# Shaping a minibinder's interface with a TlpA family protein

The site studied here, on a TlpA disulfide reductase family protein from Dasania, posed a mixed chemical problem. It was built mostly from loops, which displayed nonpolar side chains alongside polar backbone groups. A binder covering such a surface must fit its contours while making up for the hydrogen bonds to water that are lost on burial.

Target sequence: MIIRLSLALLLAASLSACEQASNSAKTATANTDFSAYQGQWLFINYWASWCKPCIEEIPELNHFAQQQAGKAQVFAVNFDGLQGAALQQQAQKFAINYHVLEQDPAPSLNHAIPIALPTTYVYNPQGKLHKTLLGPQTIASLQAAMQ

Starting sequence of the 67-residue minibinder: DDEYFIDKFKDELPDDAEIEKREVYYDENGDGEAIVDVKYKDGSRKRYFLYYDKERDRITVDFTEDN

Backbone model:
Amino acid sequence: MIIRLSLALLLAASLSACEQASNSAKTATANTDFSAYQGQWLFINYWASWCKPCIEEIPELNHFAQQQAGKAQVFAVNFDGLQGAALQQQAQKFAINYHVLEQDPAPSLNHAIPIALPTTYVYNPQGKLHKTLLGPQTIASLQAAMQ
Amino acid sequence: DDEYFIDKFKDELPDDAEIEKREVYYDENGDGEAIVDVKYKDGSRKRYFLYYDKERDRITVDFTEDN
Repeated sequence: MIIRLSLALLLAASLSACEQASNSAKTATANTDFSAYQGQWLFINYWASWCKPCIEEIPELNHFAQQQAGKAQVFAVNFDGLQGAALQQQAQKFAINYHVLEQDPAPSLNHAIPIALPTTYVYNPQGKLHKTLLGPQTIASLQAAMQ
Repeated sequence: DDEYFIDKFKDELPDDAEIEKREVYYDENGDGEAIVDVKYKDGSRKRYFLYYDKERDRITVDFTEDN
């Protein structure tokens, strides 16, 4: 009876590893492999701390990302190329609660690096560029981009 | 070269969008500012406020909608 309990504990440990992988900040490792989000909409939002309209739209993007969990994913790309602690500190300062990428996904997704900020590239569930949203967005305009 | 960042902004618009009016101004620091009125295919219009940062070669975009 005690030996059978020990085997059950070993199986539970393997399940815990899967949960931690899904719950960790593994978003950074997924920034170059968007195939993990197949079947979902991708919103690639370019921002910078000096871009006032970029900062003003963050609450709308947060709400949209939360509202659309499982159907769409939102990613922030910093134009200044910040990485590591500096990037995370700015993301926390401006309350970005969606995925924060350390690498520009433009080469992987085949969109141009935008000259205008904010710009949001919208990819459909098949991974094709669907729309480019120019300037600050709202929950309503973000929802409409999935039509 | 005051058309440079307007042309770059135009490239970000849908192909069937039309710039109806533009006013371009450079500030004391040599950065560009513009007001650009755009008409879309569905007849809607937006007034864009562009700020061109020459050092960064980037445009900050804001707008108001006109129904």

All structures and binding outcomes here were predicted by computation, and none was measured.

In the starting design, the binder's strand 4 ran across the site. Its Ile59 formed backbone hydrogen bonds with target Ile115 and Leu117, and its Val61 did so with Leu117. The binder's helix 1 rested against target Ile115 and Leu134. Each step below altered the best design so far, called the incumbent, and was judged against it. All edits were made in the binder.

## Around target Leu134 and Trp50

The first step combined E12R, Y48R and R56Q. Binder Glu12, in helix 1, had rested against target Ile115 and Leu134. Binder Tyr48, in strand 3, had only grazed that leucine, and the binder's loop residue Arg56 had lain against target Trp50.

The variant was predicted to leave the binder far less able to bind the target, and it was discarded. No reliable bound arrangement emerged, so there were no new contacts to inspect. Placing two arginines near the same nonpolar leucine may have been costly, but no single edit could be blamed.

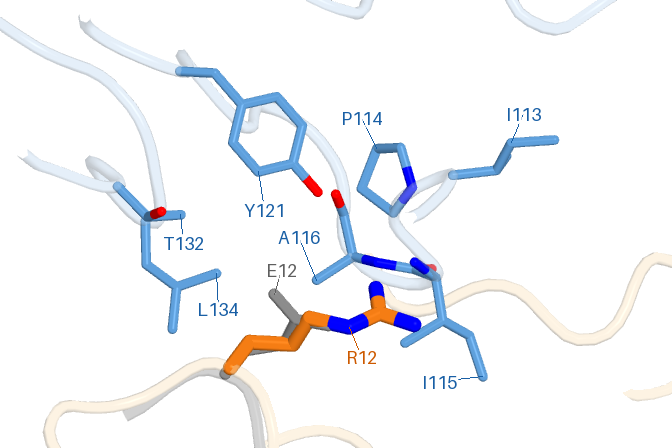
E12R is shown with the variant laid onto the earlier design's pose, the old side chain in gray, the new one in orange, and target residues including Ile115 and Leu134 in blue. These views use one predicted model apiece and draw its polar contacts as dashes; only those that persist from model to model count as bonds in the text.

The next step made Y48W alone, replacing the strand 3 tyrosine that had just reached target Leu134. For this binder, Y48W helped predicted binding, and the variant became the incumbent.

Binder Trp48 settled against target Leu134, probably because its larger ring system spanned a gap that tyrosine had left. Neighbours adjusted too: binder Thr60 gained contact with target Cys51, while binder Val61 lost target Ala116 and Gly135.

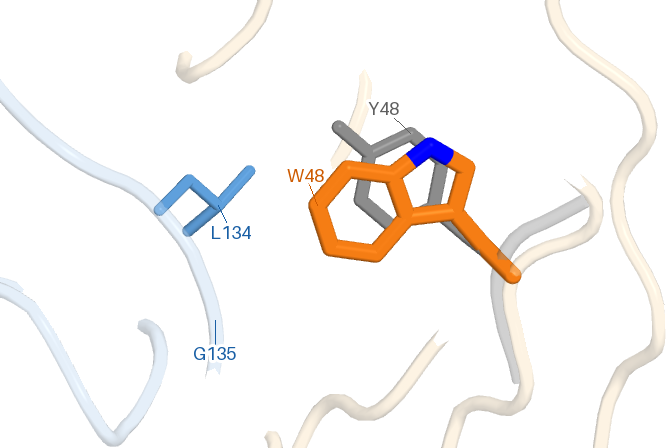
Y48W is shown beside target Leu134 and Gly135.

## Strand 4 and its neighbours

R56H, V61A and D62Y came next. Binder Arg56 had touched target Trp50, and binder Val61 had touched target Leu134 while hydrogen bonding to the backbone of target Leu117. Binder Asp62 had sat against target Pro53 and Pro136, near the like charge of target Glu56.

Had these edits been adopted, the target would have been held far more weakly, according to the prediction, so the incumbent stayed. Binder His56 kept its contact with target Trp50 and added a hydrogen bond to it, and binder Thr60 also reached that ring. However, binder Ala61 retained only its backbone bond, and binder Tyr62 touched only target Pro136. The loss of nonpolar contact along the strand plausibly outweighed the gains.

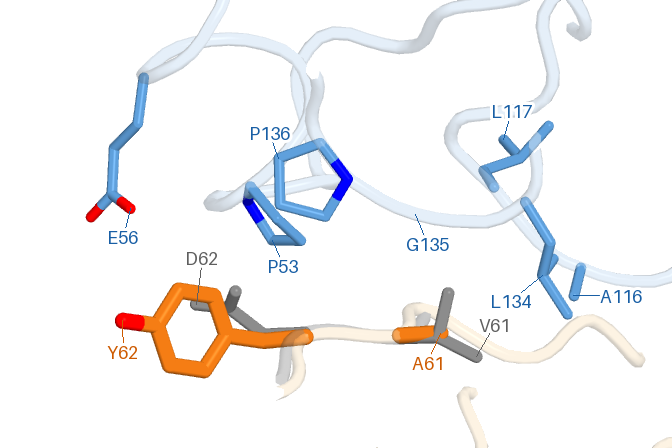
V61A and D62Y are shown with target residues including Pro53, Glu56, Leu117, Leu134 and Pro136.

T60V then exchanged a hydroxyl for a methyl group on the strand 4 threonine that had touched target Cys51 and Pro53. The T60V variant was expected to leave the binder about as able to bind as before, and it was not kept.

Binder Val60 touched target Trp50 and Pro53, and binder Val61 traded target Leu134 for Gly135 and Pro136. Binder Lys8 lost target Ile115, and binder Asp62 lost target Pro53. The edit seemed to redistribute contacts with little net effect.

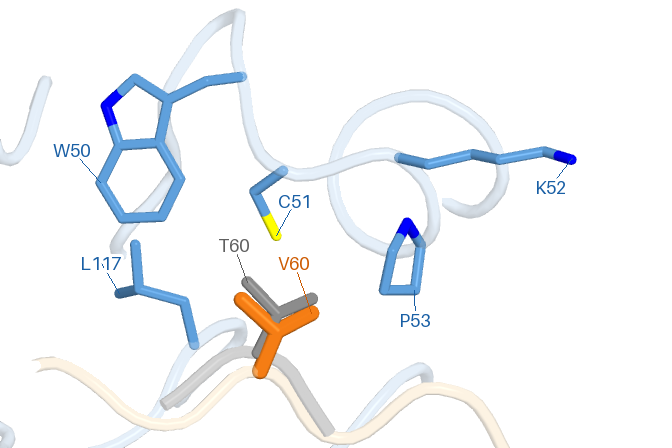
T60V is shown with target residues including Trp50, Cys51 and Pro53.

The following step joined E12L, R58M and V61I. Binder Glu12 had lain against target Ile115 and Leu134, and binder Arg58, in strand 4, against target Phe79 and Ile115. The side chain of binder Val61 had met target Leu134.

For this binder, the combination was computed to help binding, and all three edits entered the incumbent. Binder Leu12 covered the same residues as the glutamate, without its charge. Binder Met58 nestled among target Trp50, Phe79, Ile115, Ala116 and Leu117. Binder Ile61 kept the backbone bond and touched target Ala116, Leu134 and Gly135. Nonpolar side chains cost less to remove from water than charged ones, and flexible methionine can follow an uneven surface. Both effects probably contributed, although the share of each edit remained unknown.

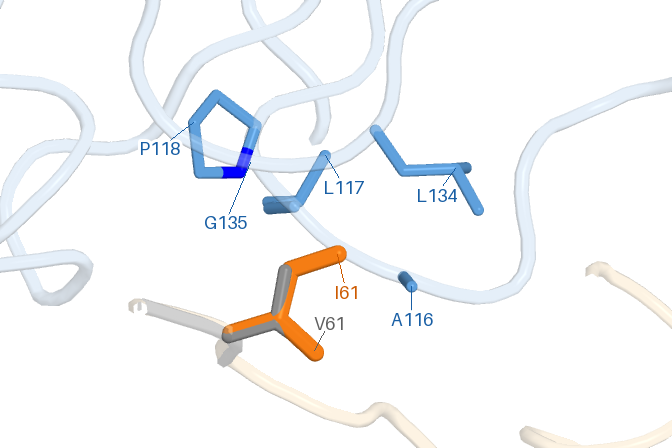
V61I is shown with target Ala116, Leu117, Pro118, Leu134 and Gly135.

I61T, D62P and F63I altered consecutive strand 4 residues. Binder Ile61 had covered target Ala116, Leu134 and Gly135. Binder Asp62 had met target Pro53 and Pro136, and binder Phe63 had lain over target Gly135 and Pro136.

With these edits adopted, the modelled hold on the target would have been far weaker, and they were dropped. Binder Thr61 kept only the backbone bond to target Leu117, binder Pro62 scarcely reached the target prolines, and binder Ile63 touched target Glu56 and Pro136. Polar threonine probably suited the patch poorly. Proline, which restricts the backbone and lacks an amide hydrogen, may also have disturbed the strand.

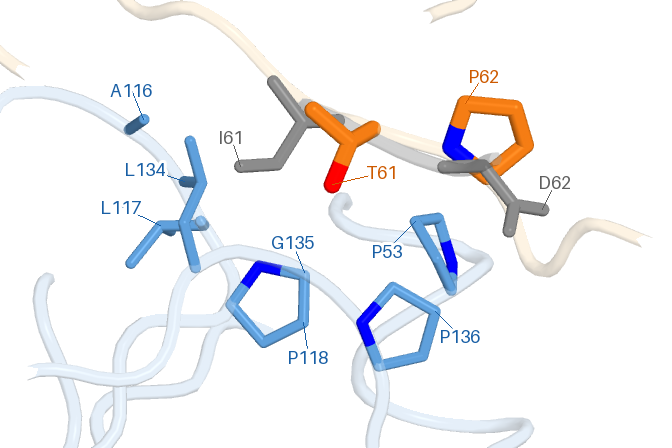
I61T and D62P are shown with target residues including Pro53, Leu117, Leu134 and Pro136.

Another strand 4 step combined I59L, T60V and D62L. Binder Ile59 had touched target Ala116 and bonded to the backbone of target Ile115 and Leu117. Binder Thr60 had met target Cys51 and Pro53, while binder Asp62 still lay against target Pro53 and Pro136, close to target Glu56.

This variant was predicted to leave the binder better able to bind, and it became the incumbent. Binder Leu59 preserved the isoleucine's interactions, and binder Val60 and Leu62 both rested on target Pro53. Since no new contact appeared, relief of the repulsion from target Glu56 and easier burial of the strand were plausible explanations. T60V alone had made little difference in an earlier incumbent, which pointed toward the other edits without isolating either.

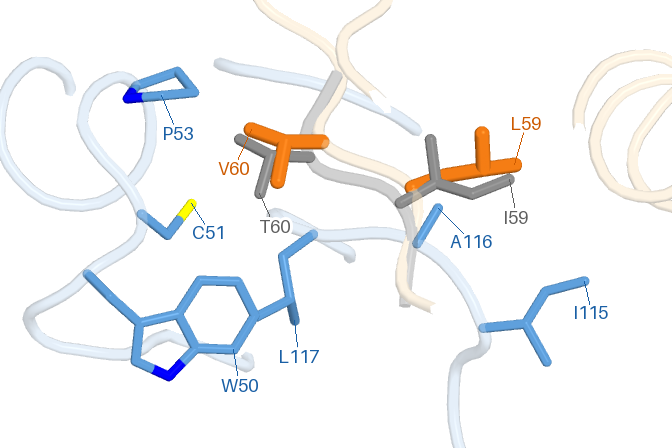
I59L and T60V are shown with target residues including Pro53, Ile115, Ala116 and Leu117.

R56L, V60L and F63W followed. Binder Arg56 had leaned on target Trp50 and binder Val60 on target Pro53, while binder Phe63 by then only brushed target Pro136. For this binder, the edits hindered predicted binding and were set aside.

Binder Leu56 still met target Trp50, and binder Trp63 made no better contact than phenylalanine had. Binder Leu60 touched target Trp50 and Cys51 in place of Pro53. Position 60 may have preferred the compact, beta-branched shape shared by threonine and valine, though the loss of binder Arg56 could also have mattered.

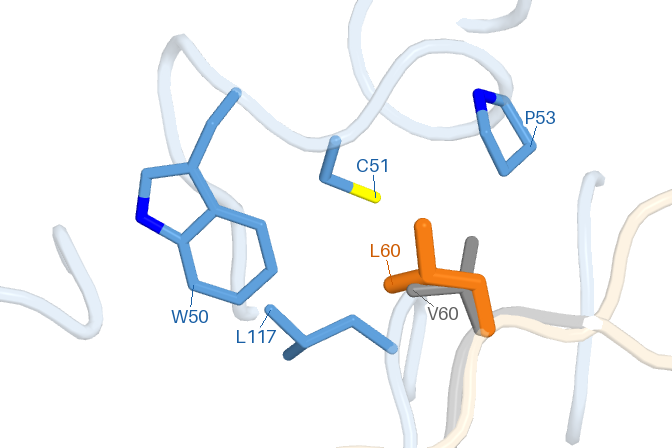
V60L is shown with target Trp50, Cys51, Pro53 and Leu117.

The next step made M58G, I61V and L62F. Binder Met58 had reached target Trp50, Phe79, Ile115, Ala116 and Leu117. Binder Ile61 had covered target Ala116, Leu134 and Gly135, and binder Leu62 had touched target Pro53.

Had this set been adopted, the target was expected to be held far more weakly, so the incumbent stood. Binder Gly58 made no lasting contact, and binder Val61 kept its backbone bond but otherwise met only target Leu134. Binder Phe62 touched target Pro53 and Pro136, binder Phe9 gained target Leu134, and binder Val60 gained target Trp50 and Cys51. These additions apparently could not make up for removing the methionine side chain and shortening the isoleucine. Glycine may also have loosened the strand.

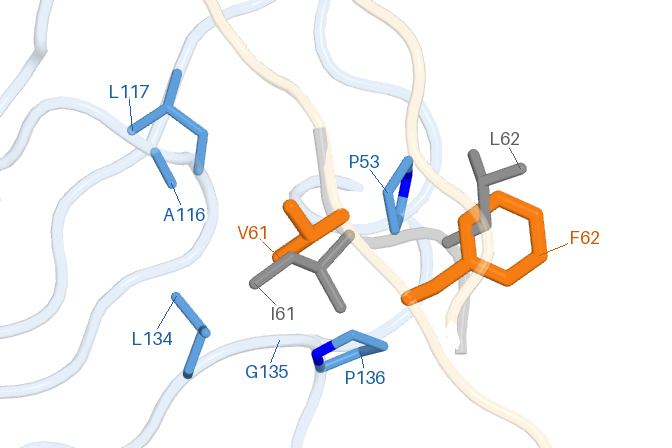
I61V and L62F are shown with target residues including Pro53, Leu117, Leu134 and Pro136.

## Helix 1, the loops and the other strands

K10R changed a helix 1 lysine that had made no lasting contact with the target. The K10R variant was computed to leave the binder about equally able to bind, and it was not retained. Binder Arg10 also stayed clear of the target, so exchanging one positive side chain for another probably changed little.

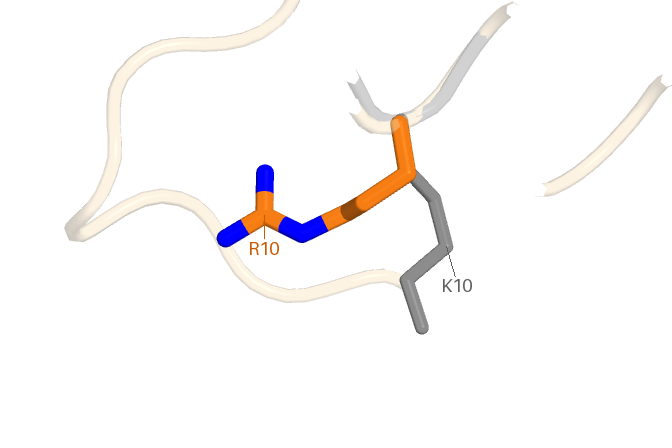
K10R is shown with no target residue close enough to be drawn.

D11K reversed the charge of the adjacent helix residue, which had also lacked a steady target partner. For this binder, D11K was roughly neutral for predicted binding, and the incumbent remained. Binder Lys11 did reach target Ile115, but a flexible lysine there may have buried too little surface to matter.

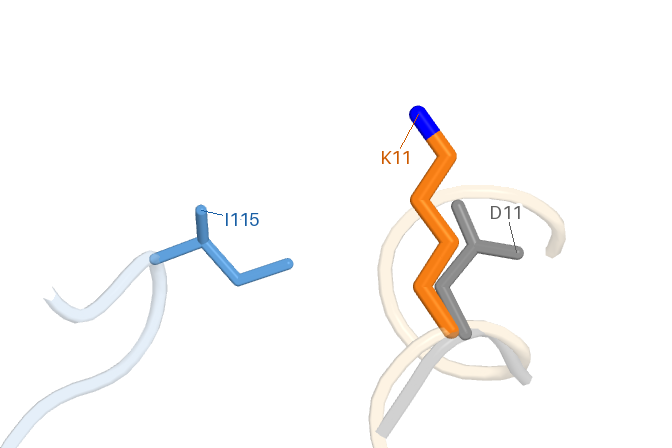
D11K is shown beside target Ile115.

D53N removed the charge from a strand 3 aspartate that had grazed target Trp50. Had D53N been adopted, the target would have been held about as tightly in the model, and the edit was left out. Binder Asn53 grazed the same ring, suggesting that charge mattered little at so slight a contact.

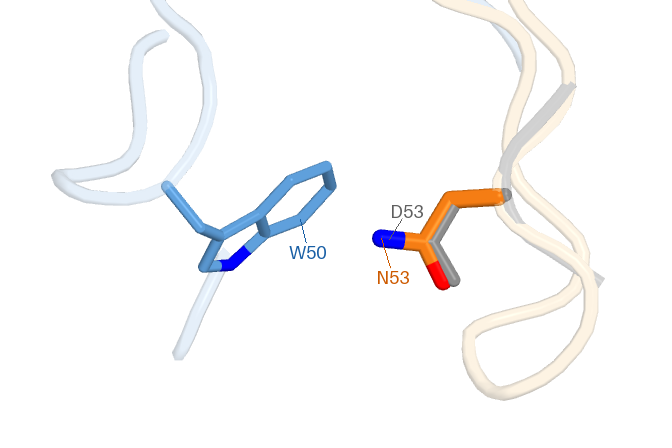
D53N is shown beside target Trp50.

D11K and D53N were then combined with the loop edit E55K. Of the original binder residues, only Asp53 had brushed the target, at Trp50. The variant was predicted to leave the binder about as able to bind as the incumbent, which stayed in place.

Binder Lys11 lightly touched target Ile115, binder Asn53 did the same at target Trp50, and binder Lys55 found no steady partner. Even this sizeable shift toward positive charge seemed unimportant, perhaps because none of these residues met a charged target group.

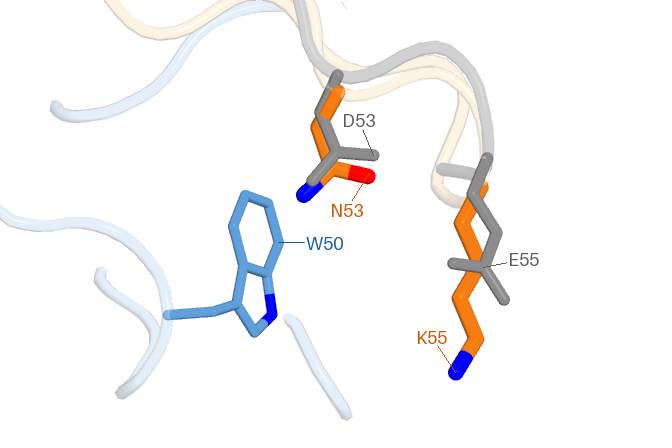
D53N and E55K are shown with target Trp50.

L12F put an aromatic ring in place of the helix 1 leucine that had rested on target Ile115 and Leu134. For this binder, L12F greatly hindered predicted binding, and leucine was retained.

Binder Phe12 kept those partners and added target Ala116, so the contacts alone did not explain the loss. The rigid, bulkier ring may have strained the fit between helix and target.

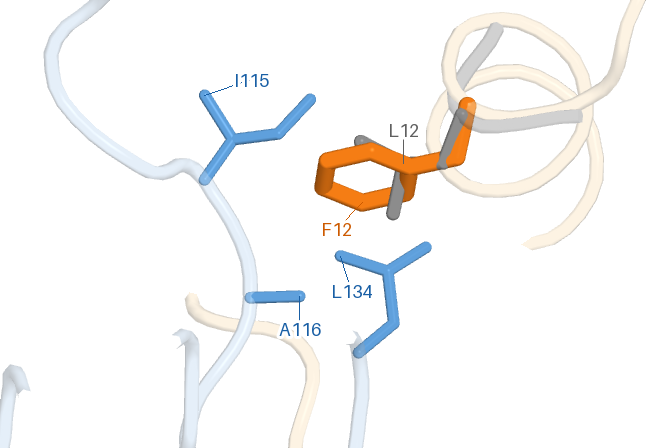
L12F is shown with target Ile115, Ala116 and Leu134.

D16T replaced a loop aspartate that had no persistent target contact. With D16T adopted, the predicted hold on the target would have been much the same, and the incumbent was unchanged. Binder Thr16 likewise found no partner, which probably accounted for the result.

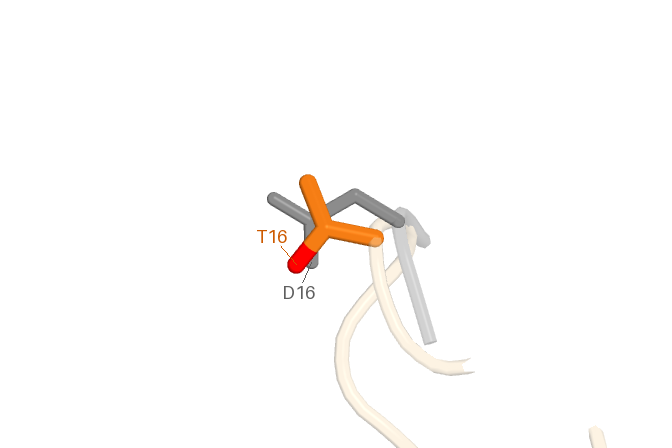
D16T is shown with no target residue near enough to appear.

D1M, E18V and Y51E changed the binder's amino terminus, strand 1 and strand 3, respectively. None of the old residues had steadily touched the target. The variant was expected to leave the binder about as able to bind as before, and it was not carried forward. The new residues also stayed off the target, so their very different chemistry apparently had little bearing on the interface.

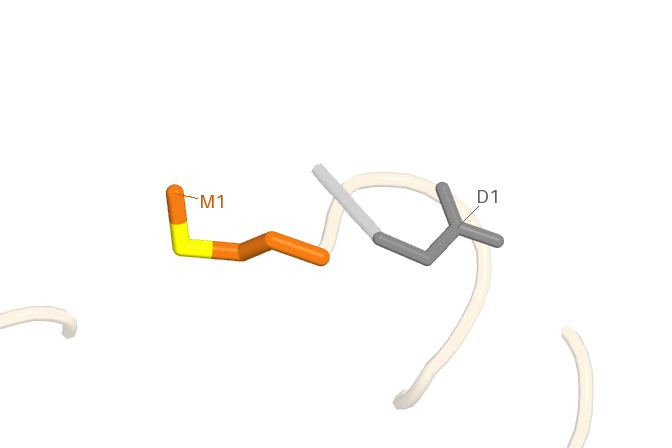
D1M is shown with no target residue within drawing range.

## The interface as a whole

The best design carried E12L, Y48W, R58M, I59L, T60V, V61I and D62L. It was predicted to bind far better than the starting design, and its interface was modelled with confidence.

Final sequence: DDEYFIDKFKDLLPDDAEIEKREVYYDENGDGEAIVDVKYKDGSRKRWFLYYDKERDMLVILFTEDN

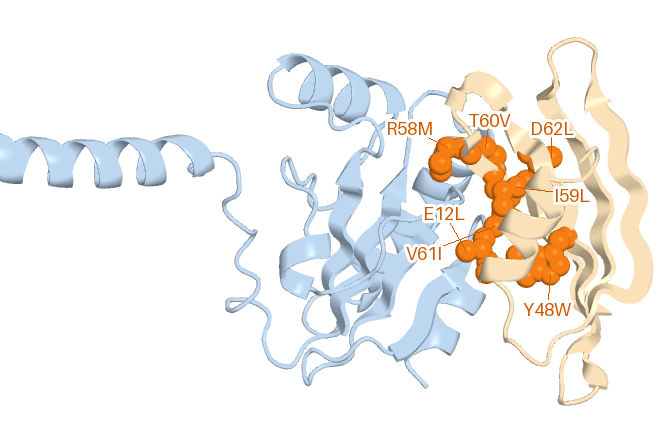
The whole final complex is shown with the target in pale blue, the binder in pale orange, and the side chains that differ from the start as orange spheres.

The predictions favored a strand anchored by backbone hydrogen bonds, from binder position 59 to target Ile115 and Leu117 and from position 61 to Leu117, with nonpolar side chains along it. These were a flexible methionine at 58 beside target Trp50 and Phe79, leucine at 59, and isoleucine at 61 over target Ala116, Leu134 and Gly135. Against target Pro53, the favored design placed a small beta-branched residue at 60 and leucine at 62, which avoided a negative charge near target Glu56. Most of these preferences were inferred from grouped edits.

Beside the strand, the predictions favored tryptophan at binder position 48 against target Leu134, the only gain traced to a single edit, and leucine at 12 against target Ile115 and Leu134. Binder Arg56 remained on target Trp50. Every variant that replaced it fared worse, though always with other edits present.

The clearest thing to avoid was phenylalanine at binder position 12. Less certainly, the predictions disfavored arginines at 12 and 48, glycine at 58, leucine at 60, smaller or polar residues at 61, and proline or aromatic rings at 62. Charge changes outside the main contact area made little predicted difference. Overall, the predictions favored intact backbone pairing surrounded by nonpolar side chains sized to fit the target's surface.